The surface to keep in mind is a largely helical patch on Antigen 84 from Pseudoclavibacter, where hydrophobic side chains lie among glutamines and acidic residues. A nanobody covered this patch, and a script chose replacements in it, each tried on the running best. All the structures and outcomes were computed, not measured, with changes in binding reflecting how a structure prediction model rated each variant's interface.

The target, possibly one domain of the full protein: MRHRRFNVRSEDVRTKRFNALKFDGCYDVREVDQFLDQAAAALEGHENGEPDQAQIVTAHEVEAVKFTSRVYERGYSAQEVDVFLEELATALGSYESETGAEGVADA

The starting nanobody: QVQLVESGGGLVQAGGTLKLSCAASGSEDDINVMAWYRQAPGKQRELVASIFIGGIEIYADSVKGRFTISKDNAENTLYLRMNSLKPEDTAVYYCKAFISIWGKFKFYWGQGTQVTVSS

Numbering is sequential along each chain, with no antibody scheme. At the outset, the binder's CDR2 lay across target Phe35, Val57, Glu61 and Val65, while its CDR3 reached target Asp52, Gln55 and Ile56.

## Design 1: F107V

In the predictions, F107V appeared to boost binding. Phe107, in CDR3, had rested against target Asp52 and Gln55. Valine kept the Asp52 contact and added a hydrogen bond to it through the binder's backbone, perhaps because a smaller side chain let the loop approach. Binder Ile53 also came to touch target Gln38. This became the running best.

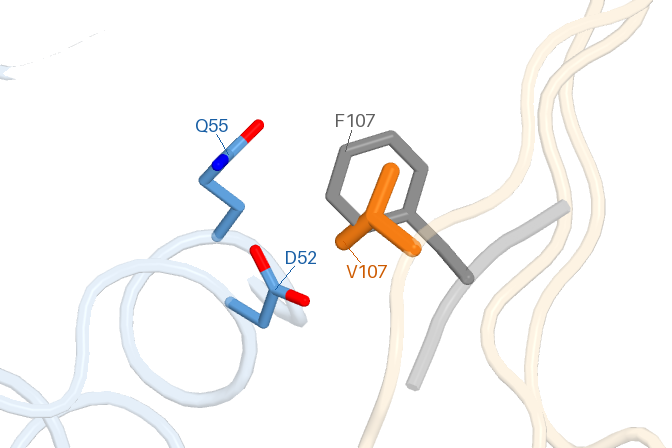
F107V beside target Asp52 and Gln55, with the old side chain gray, the new one orange and target residues blue. Dashes in these pictures mark polar contacts in a single prediction; the text counts only contacts that most of the models share.

## Design 2: S50N/K96Y

The predicted effect of S50N/K96Y on binding, judged against the running best, was a large reduction. Ser50 in CDR2 had hydrogen-bonded to target Glu61, and Lys96 in CDR3 to target Gln55. The variant could not be placed reliably on the target, so there were no new contacts to interpret, and the pair was dropped.

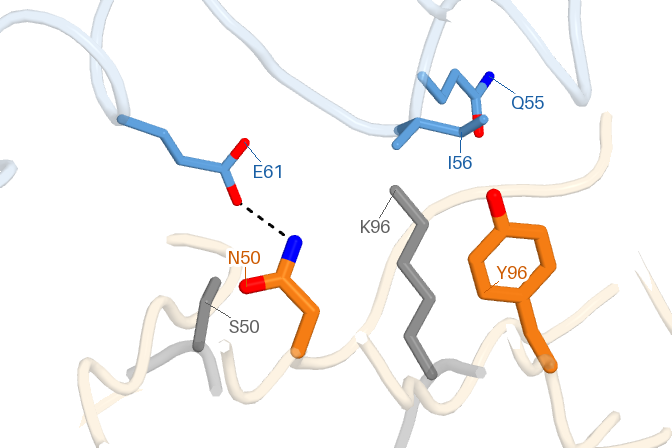
S50N/K96Y with target Gln55, Ile56 and Glu61.

## Design 3: V33K

Under V33K, the modelled affinity moved upward. Val33, in CDR1, had only grazed target Gln38 and Ile56. Lysine lay against that isoleucine, hydrogen-bonded to its backbone and formed a salt bridge with target Glu61. Its reach and positive charge apparently outweighed a lost backbone hydrogen bond from binder Ile53 to target Gln38. Lys33 was carried forward.

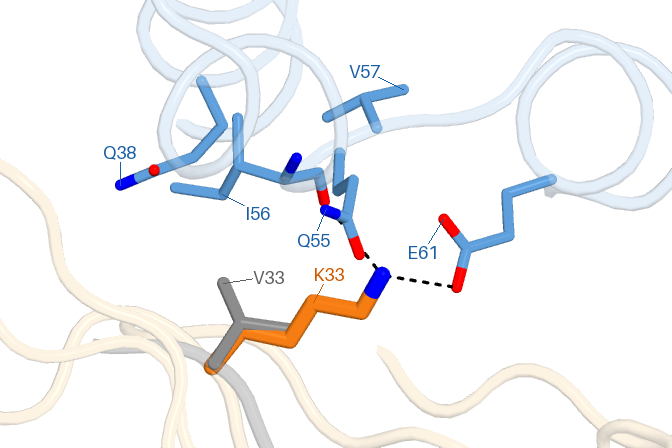
V33K among target Gln38, Gln55, Ile56, Val57 and Glu61.

## Design 4: I58V

Predicted binding after I58V was about the same. In CDR2, valine preserved isoleucine's contacts with target Glu61 and Val65 and added Ala64, while binder Ile56 lost touch with target Phe35 and Val65. The gains and losses may have balanced, and Ile58 stayed.

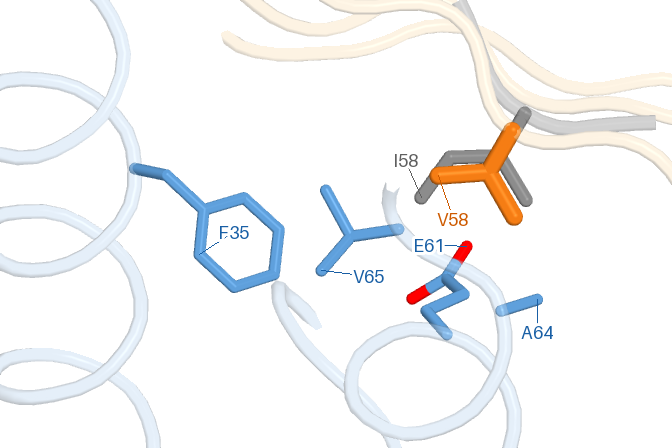
I58V near target Phe35, Glu61, Ala64 and Val65.

## Design 5: N32L/F98I

Grafting N32L/F98I onto the running best improved its predicted grip. In CDR1, Leu32 kept asparagine's contact with target Ile56 and added a backbone hydrogen bond to target Gln38. In CDR3, Ile98 met target Gln55 and Ile56, as phenylalanine had.

Binder Lys33 gained a hydrogen bond to the target's Gln55 backbone and leaned on Glu61. Framework Leu47 reached target His60, though binder Phe105 left target Ala41. The loops may have settled more snugly, but neither replacement could take the credit alone. Both were kept.

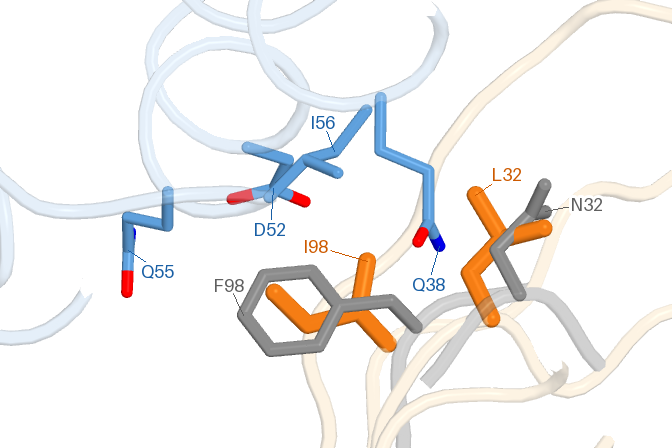
N32L/F98I with target Gln38, Asp52, Gln55 and Ile56.

## Design 6: V107I

For V107I, the computed verdict was that binding worsened. Like valine, isoleucine touched target Asp52 and Gln55, but the backbone hydrogen bond to Asp52 disappeared. Phenylalanine had lacked it too, suggesting that even one extra carbon held the loop too far away. Val107 remained.

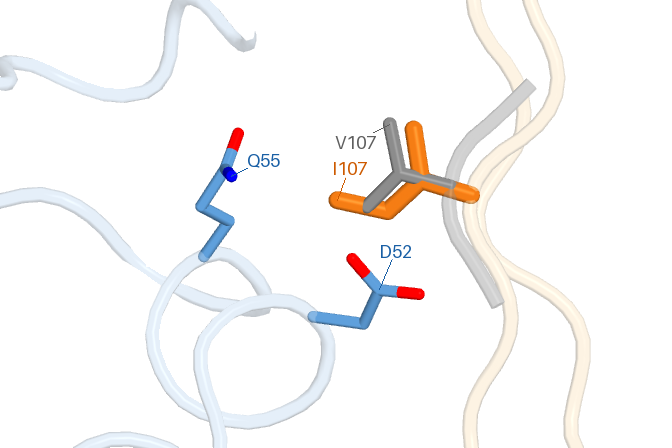
V107I beside target Asp52 and Gln55.

## Design 7: S50N

According to the model, S50N alone appeared to compromise binding. Asparagine retained serine's hydrogen bond to target Glu61, yet binder Lys33, Leu47 and Ile58 lost their packing against target Glu61, His60 and Ala64, respectively. The larger side chain probably nudged that helix away, and serine was retained.

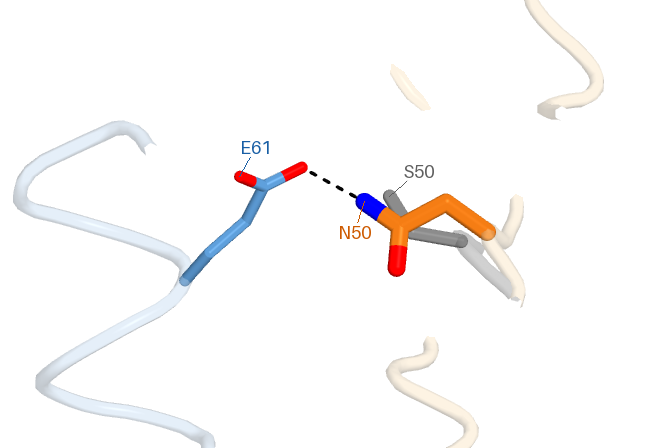
S50N beside target Glu61.

## Design 8: S50N/G54K

The computed effect of S50N/G54K, set against the running best, was a steep reduction in binding. Asn50 again bonded to target Glu61, and binder Lys33 again lost its packing there. In CDR2, Lys54 pressed on target Gln34, which glycine had scarcely reached. Comparison with S50N alone implicated G54K in the further decline, although the contacts did not explain why. Neither replacement was kept.

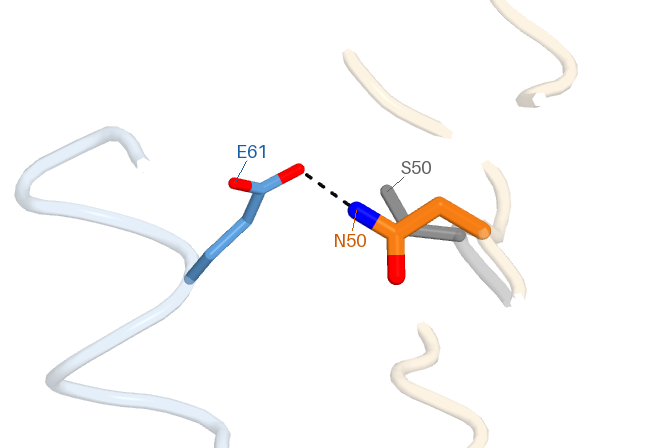
The S50N replacement of this pair, with target Glu61.

## Design 9: F52W/I58V

Under F52W/I58V, predicted affinity hardly moved. In CDR2, tryptophan covered target Phe35, Gln38, Val57 and Glu61, as phenylalanine had, and added a hydrogen bond to the target's Ile56 backbone. Val58 matched isoleucine's contacts. However, binder Lys33 lost packing on target Glu61, and binder Ile56 on target Phe35. The larger ring seemed tolerated, but the running best stood.

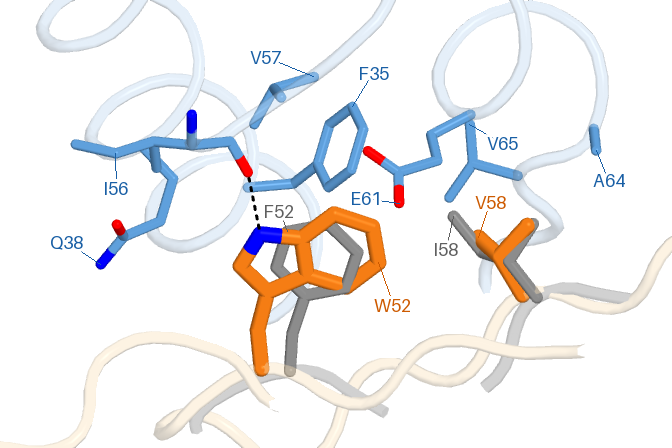
F52W/I58V with target Phe35, Gln38, Ile56, Val57, Glu61, Ala64 and Val65.

## Design 10: K33D

Binding after K33D was predicted to be far weaker. Aspartate gave up the salt bridge to target Glu61 and the hydrogen bonds to the target's Gln55 and Ile56 backbone, bonding instead to target Gln38. Binder Lys96 shifted its bond to the backbone of target Gln55, and binder Ile98 lost that residue. A short, negative side chain likely could neither reach those carbonyls nor complement the glutamate. Lysine stayed.

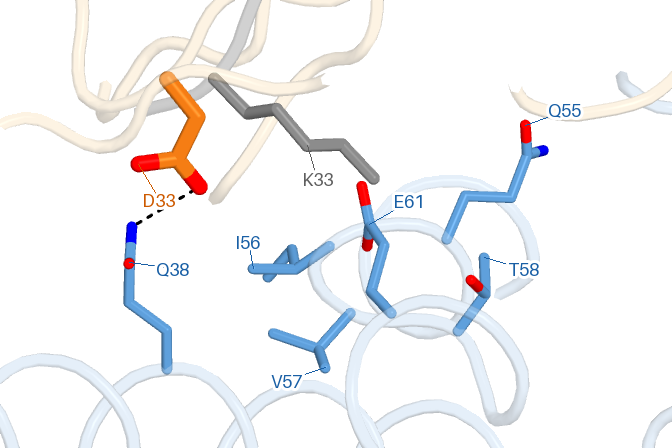
K33D among target Gln38, Gln55, Ile56 and Glu61.

## Design 11: I53V/I98V

Grafting I53V/I98V onto the running best left its modelled grip essentially unchanged. CDR2 position 53 still only brushed target Gln38, and Val98 still rested on target Gln55 and Ile56. The extra carbons seemed dispensable, but the pair was not adopted.

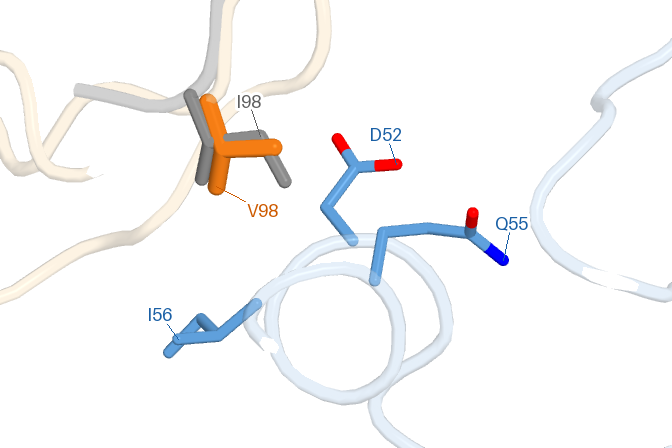
I98V with target Asp52, Gln55 and Ile56.

## Design 12: W102R

For W102R, the predicted verdict was that binding held steady. Neither tryptophan nor arginine at this CDR3 position made lasting contact with the target, which probably explains why so different a side chain mattered so little. Binder Lys33 picked up packing on target Ile56, but the running best was unchanged.

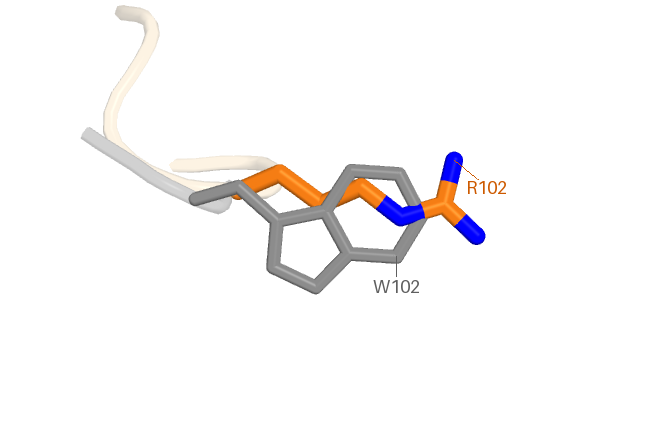
W102R, with no target residue close enough to be drawn.

## Design 13: I53Q

By the calculations, I53Q appeared neutral for binding. Glutamine, like isoleucine, merely skimmed target Gln38, so this peripheral position seemed to accept a polar side chain. Ile53 stayed.

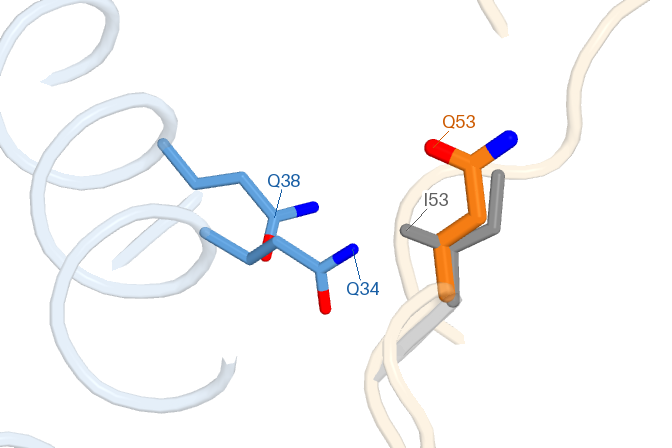
I53Q near target Gln34 and Gln38.

## Design 14: I53D/I98T

Against the running best, the modelled effect of I53D/I98T was a reduction in binding. Asp53 lost the faint contact with target Gln38, while Thr98 kept target Ile56 but let go of Gln55. Either the added negative charge or the less hydrophobic threonine could have been responsible. Both were discarded.

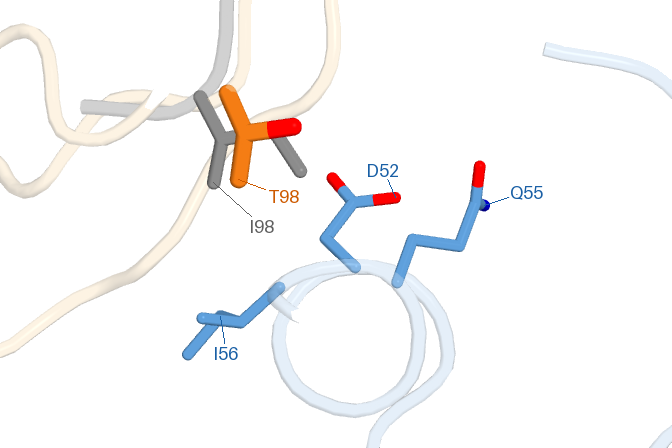
I98T with target Asp52, Gln55 and Ile56.

## Design 15: L32R

Under L32R, computed affinity stayed about level. Arginine kept the backbone hydrogen bond to target Gln38 and added a side-chain bond and packing there, but surrendered leucine's contact with target Ile56. It looked like an even trade, and Leu32 remained.

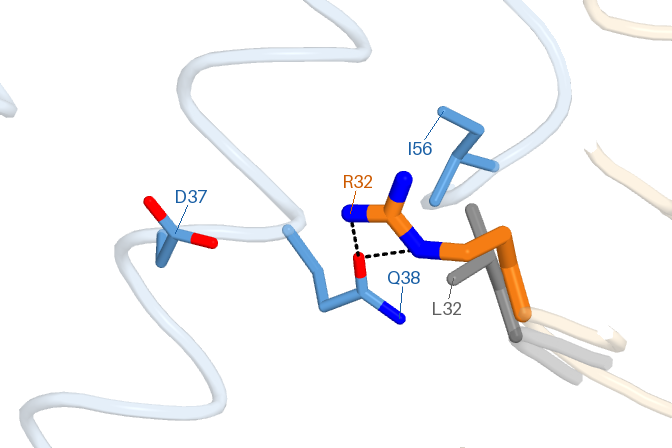
L32R near target Asp37, Gln38 and Ile56.

## Design 16: S50A/F52H

Modelled binding after S50A/F52H was weaker. Alanine could not make serine's hydrogen bond to target Glu61. Histidine touched and bonded to target Gln38 but abandoned Phe35, Val57 and Glu61. Binder Lys33 and Ile53 gained packing on target Ile56 and Gln38, respectively, apparently too little to compensate. The loss could not be assigned to one replacement, and neither was kept.

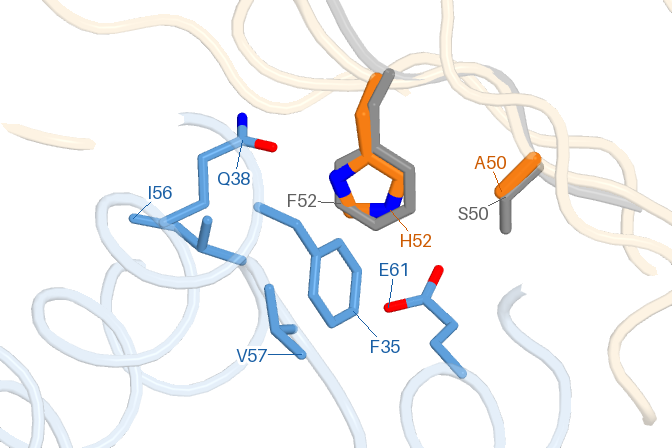
S50A/F52H with target Phe35, Gln38, Ile56, Val57 and Glu61.

## Design 17: F52Q/I58Y

Grafting F52Q/I58Y onto the running best greatly loosened its predicted grip. Between them, Phe52 and Ile58 had covered the target's hydrophobic Phe35, Val57, Ala64 and Val65. No trustworthy arrangement emerged for the variant, so lost ring packing and crowding by tyrosine remained only possibilities. The pair was dropped.

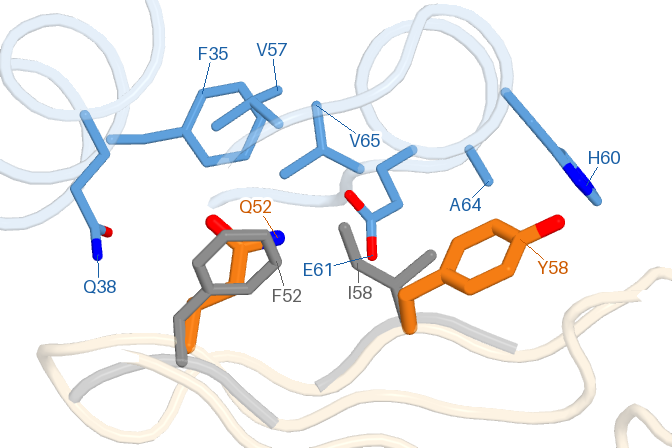
F52Q/I58Y laid onto the earlier design's pose, near target Phe35, Val57, Glu61, Ala64 and Val65.

## Design 18: Y59M

For Y59M, the modelled verdict was little change in binding. Both side chains at this CDR2 position made only glancing contact with target Ala64, so little seemed at stake. Binder Leu47 gained a contact with target Glu61, but the running best stood.

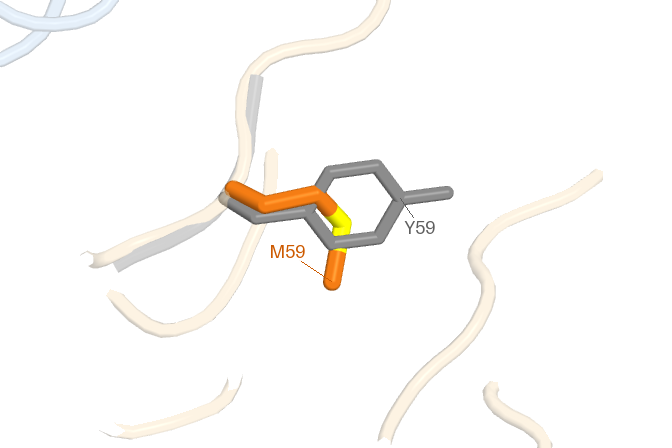
Y59M, with no target residue near enough to be shown.

## Design 19: K33R/G54L

In the predictions, K33R/G54L appeared to compromise binding severely. Arginine kept the salt bridge to target Glu61 and the bond to the target's Ile56 backbone, but exchanged the Gln55 bond for one to Gln38. Leu54 reached target Arg30 and Gln34, hydrogen-bonding to the latter through its backbone.

Binder Lys96 and Phe105 gained contacts too, yet binder Phe52 lost target Val57 and Glu61, and binder Ile56 lost target Phe35. CDR2 may have been levered off its hydrophobic seat, though by which replacement was unclear. Neither was kept.

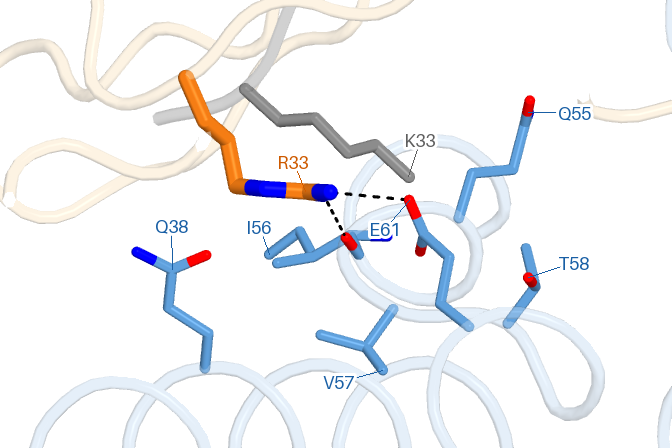
K33R among target Gln38, Gln55, Ile56 and Glu61.

## What the predictions favored

The overall best was design 5, carrying N32L/V33K/F98I/F107V. It had a confidently modelled interface and was predicted to bind far better than the starting nanobody.

Its sequence: QVQLVESGGGLVQAGGTLKLSCAASGSEDDILKMAWYRQAPGKQRELVASIFIGGIEIYADSVKGRFTISKDNAENTLYLRMNSLKPEDTAVYYCKAIISIWGKFKVYWGQGTQVTVSS

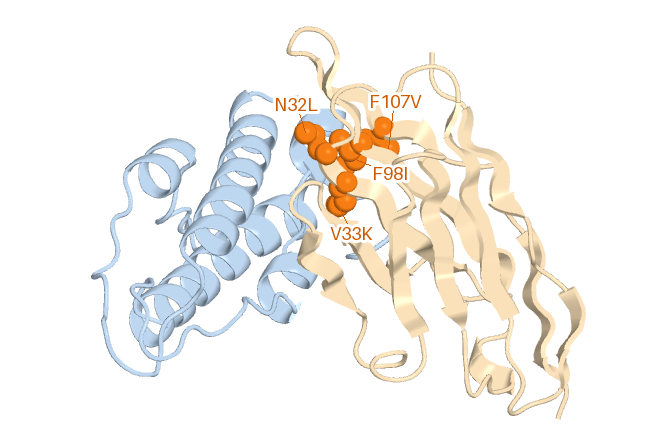
The final complex, with the target pale blue, the binder pale orange and side chains that differ from the start as orange spheres.

So what did this target want? The predictions favored lysine at binder position 33, joining target Glu61 to the backbone of Gln55 and Ile56, and a small hydrogen-bonding serine at 50. They favored a large aromatic at binder 52 and aliphatic side chains at 56 and 58, covering the patch around target Phe35, Val57 and Val65. In CDR3, they favored valine at 107, with its backbone bonded to target Asp52, and isoleucine or valine at 98, beside Lys96 and Phe105 at target Gln55 and Ile56. Leucine or arginine served at binder 32, while 53, 59 and 102 tolerated some change.

The predictions argued against aspartate at binder 33, asparagine at 50 and side chains larger than valine at 107. With less certainty, since the replacements came in pairs, they also argued against swapping Phe52 for a smaller polar residue, putting tyrosine at 58 or 96, combining Asp53 with Thr98, and giving Gly54 a bulky side chain.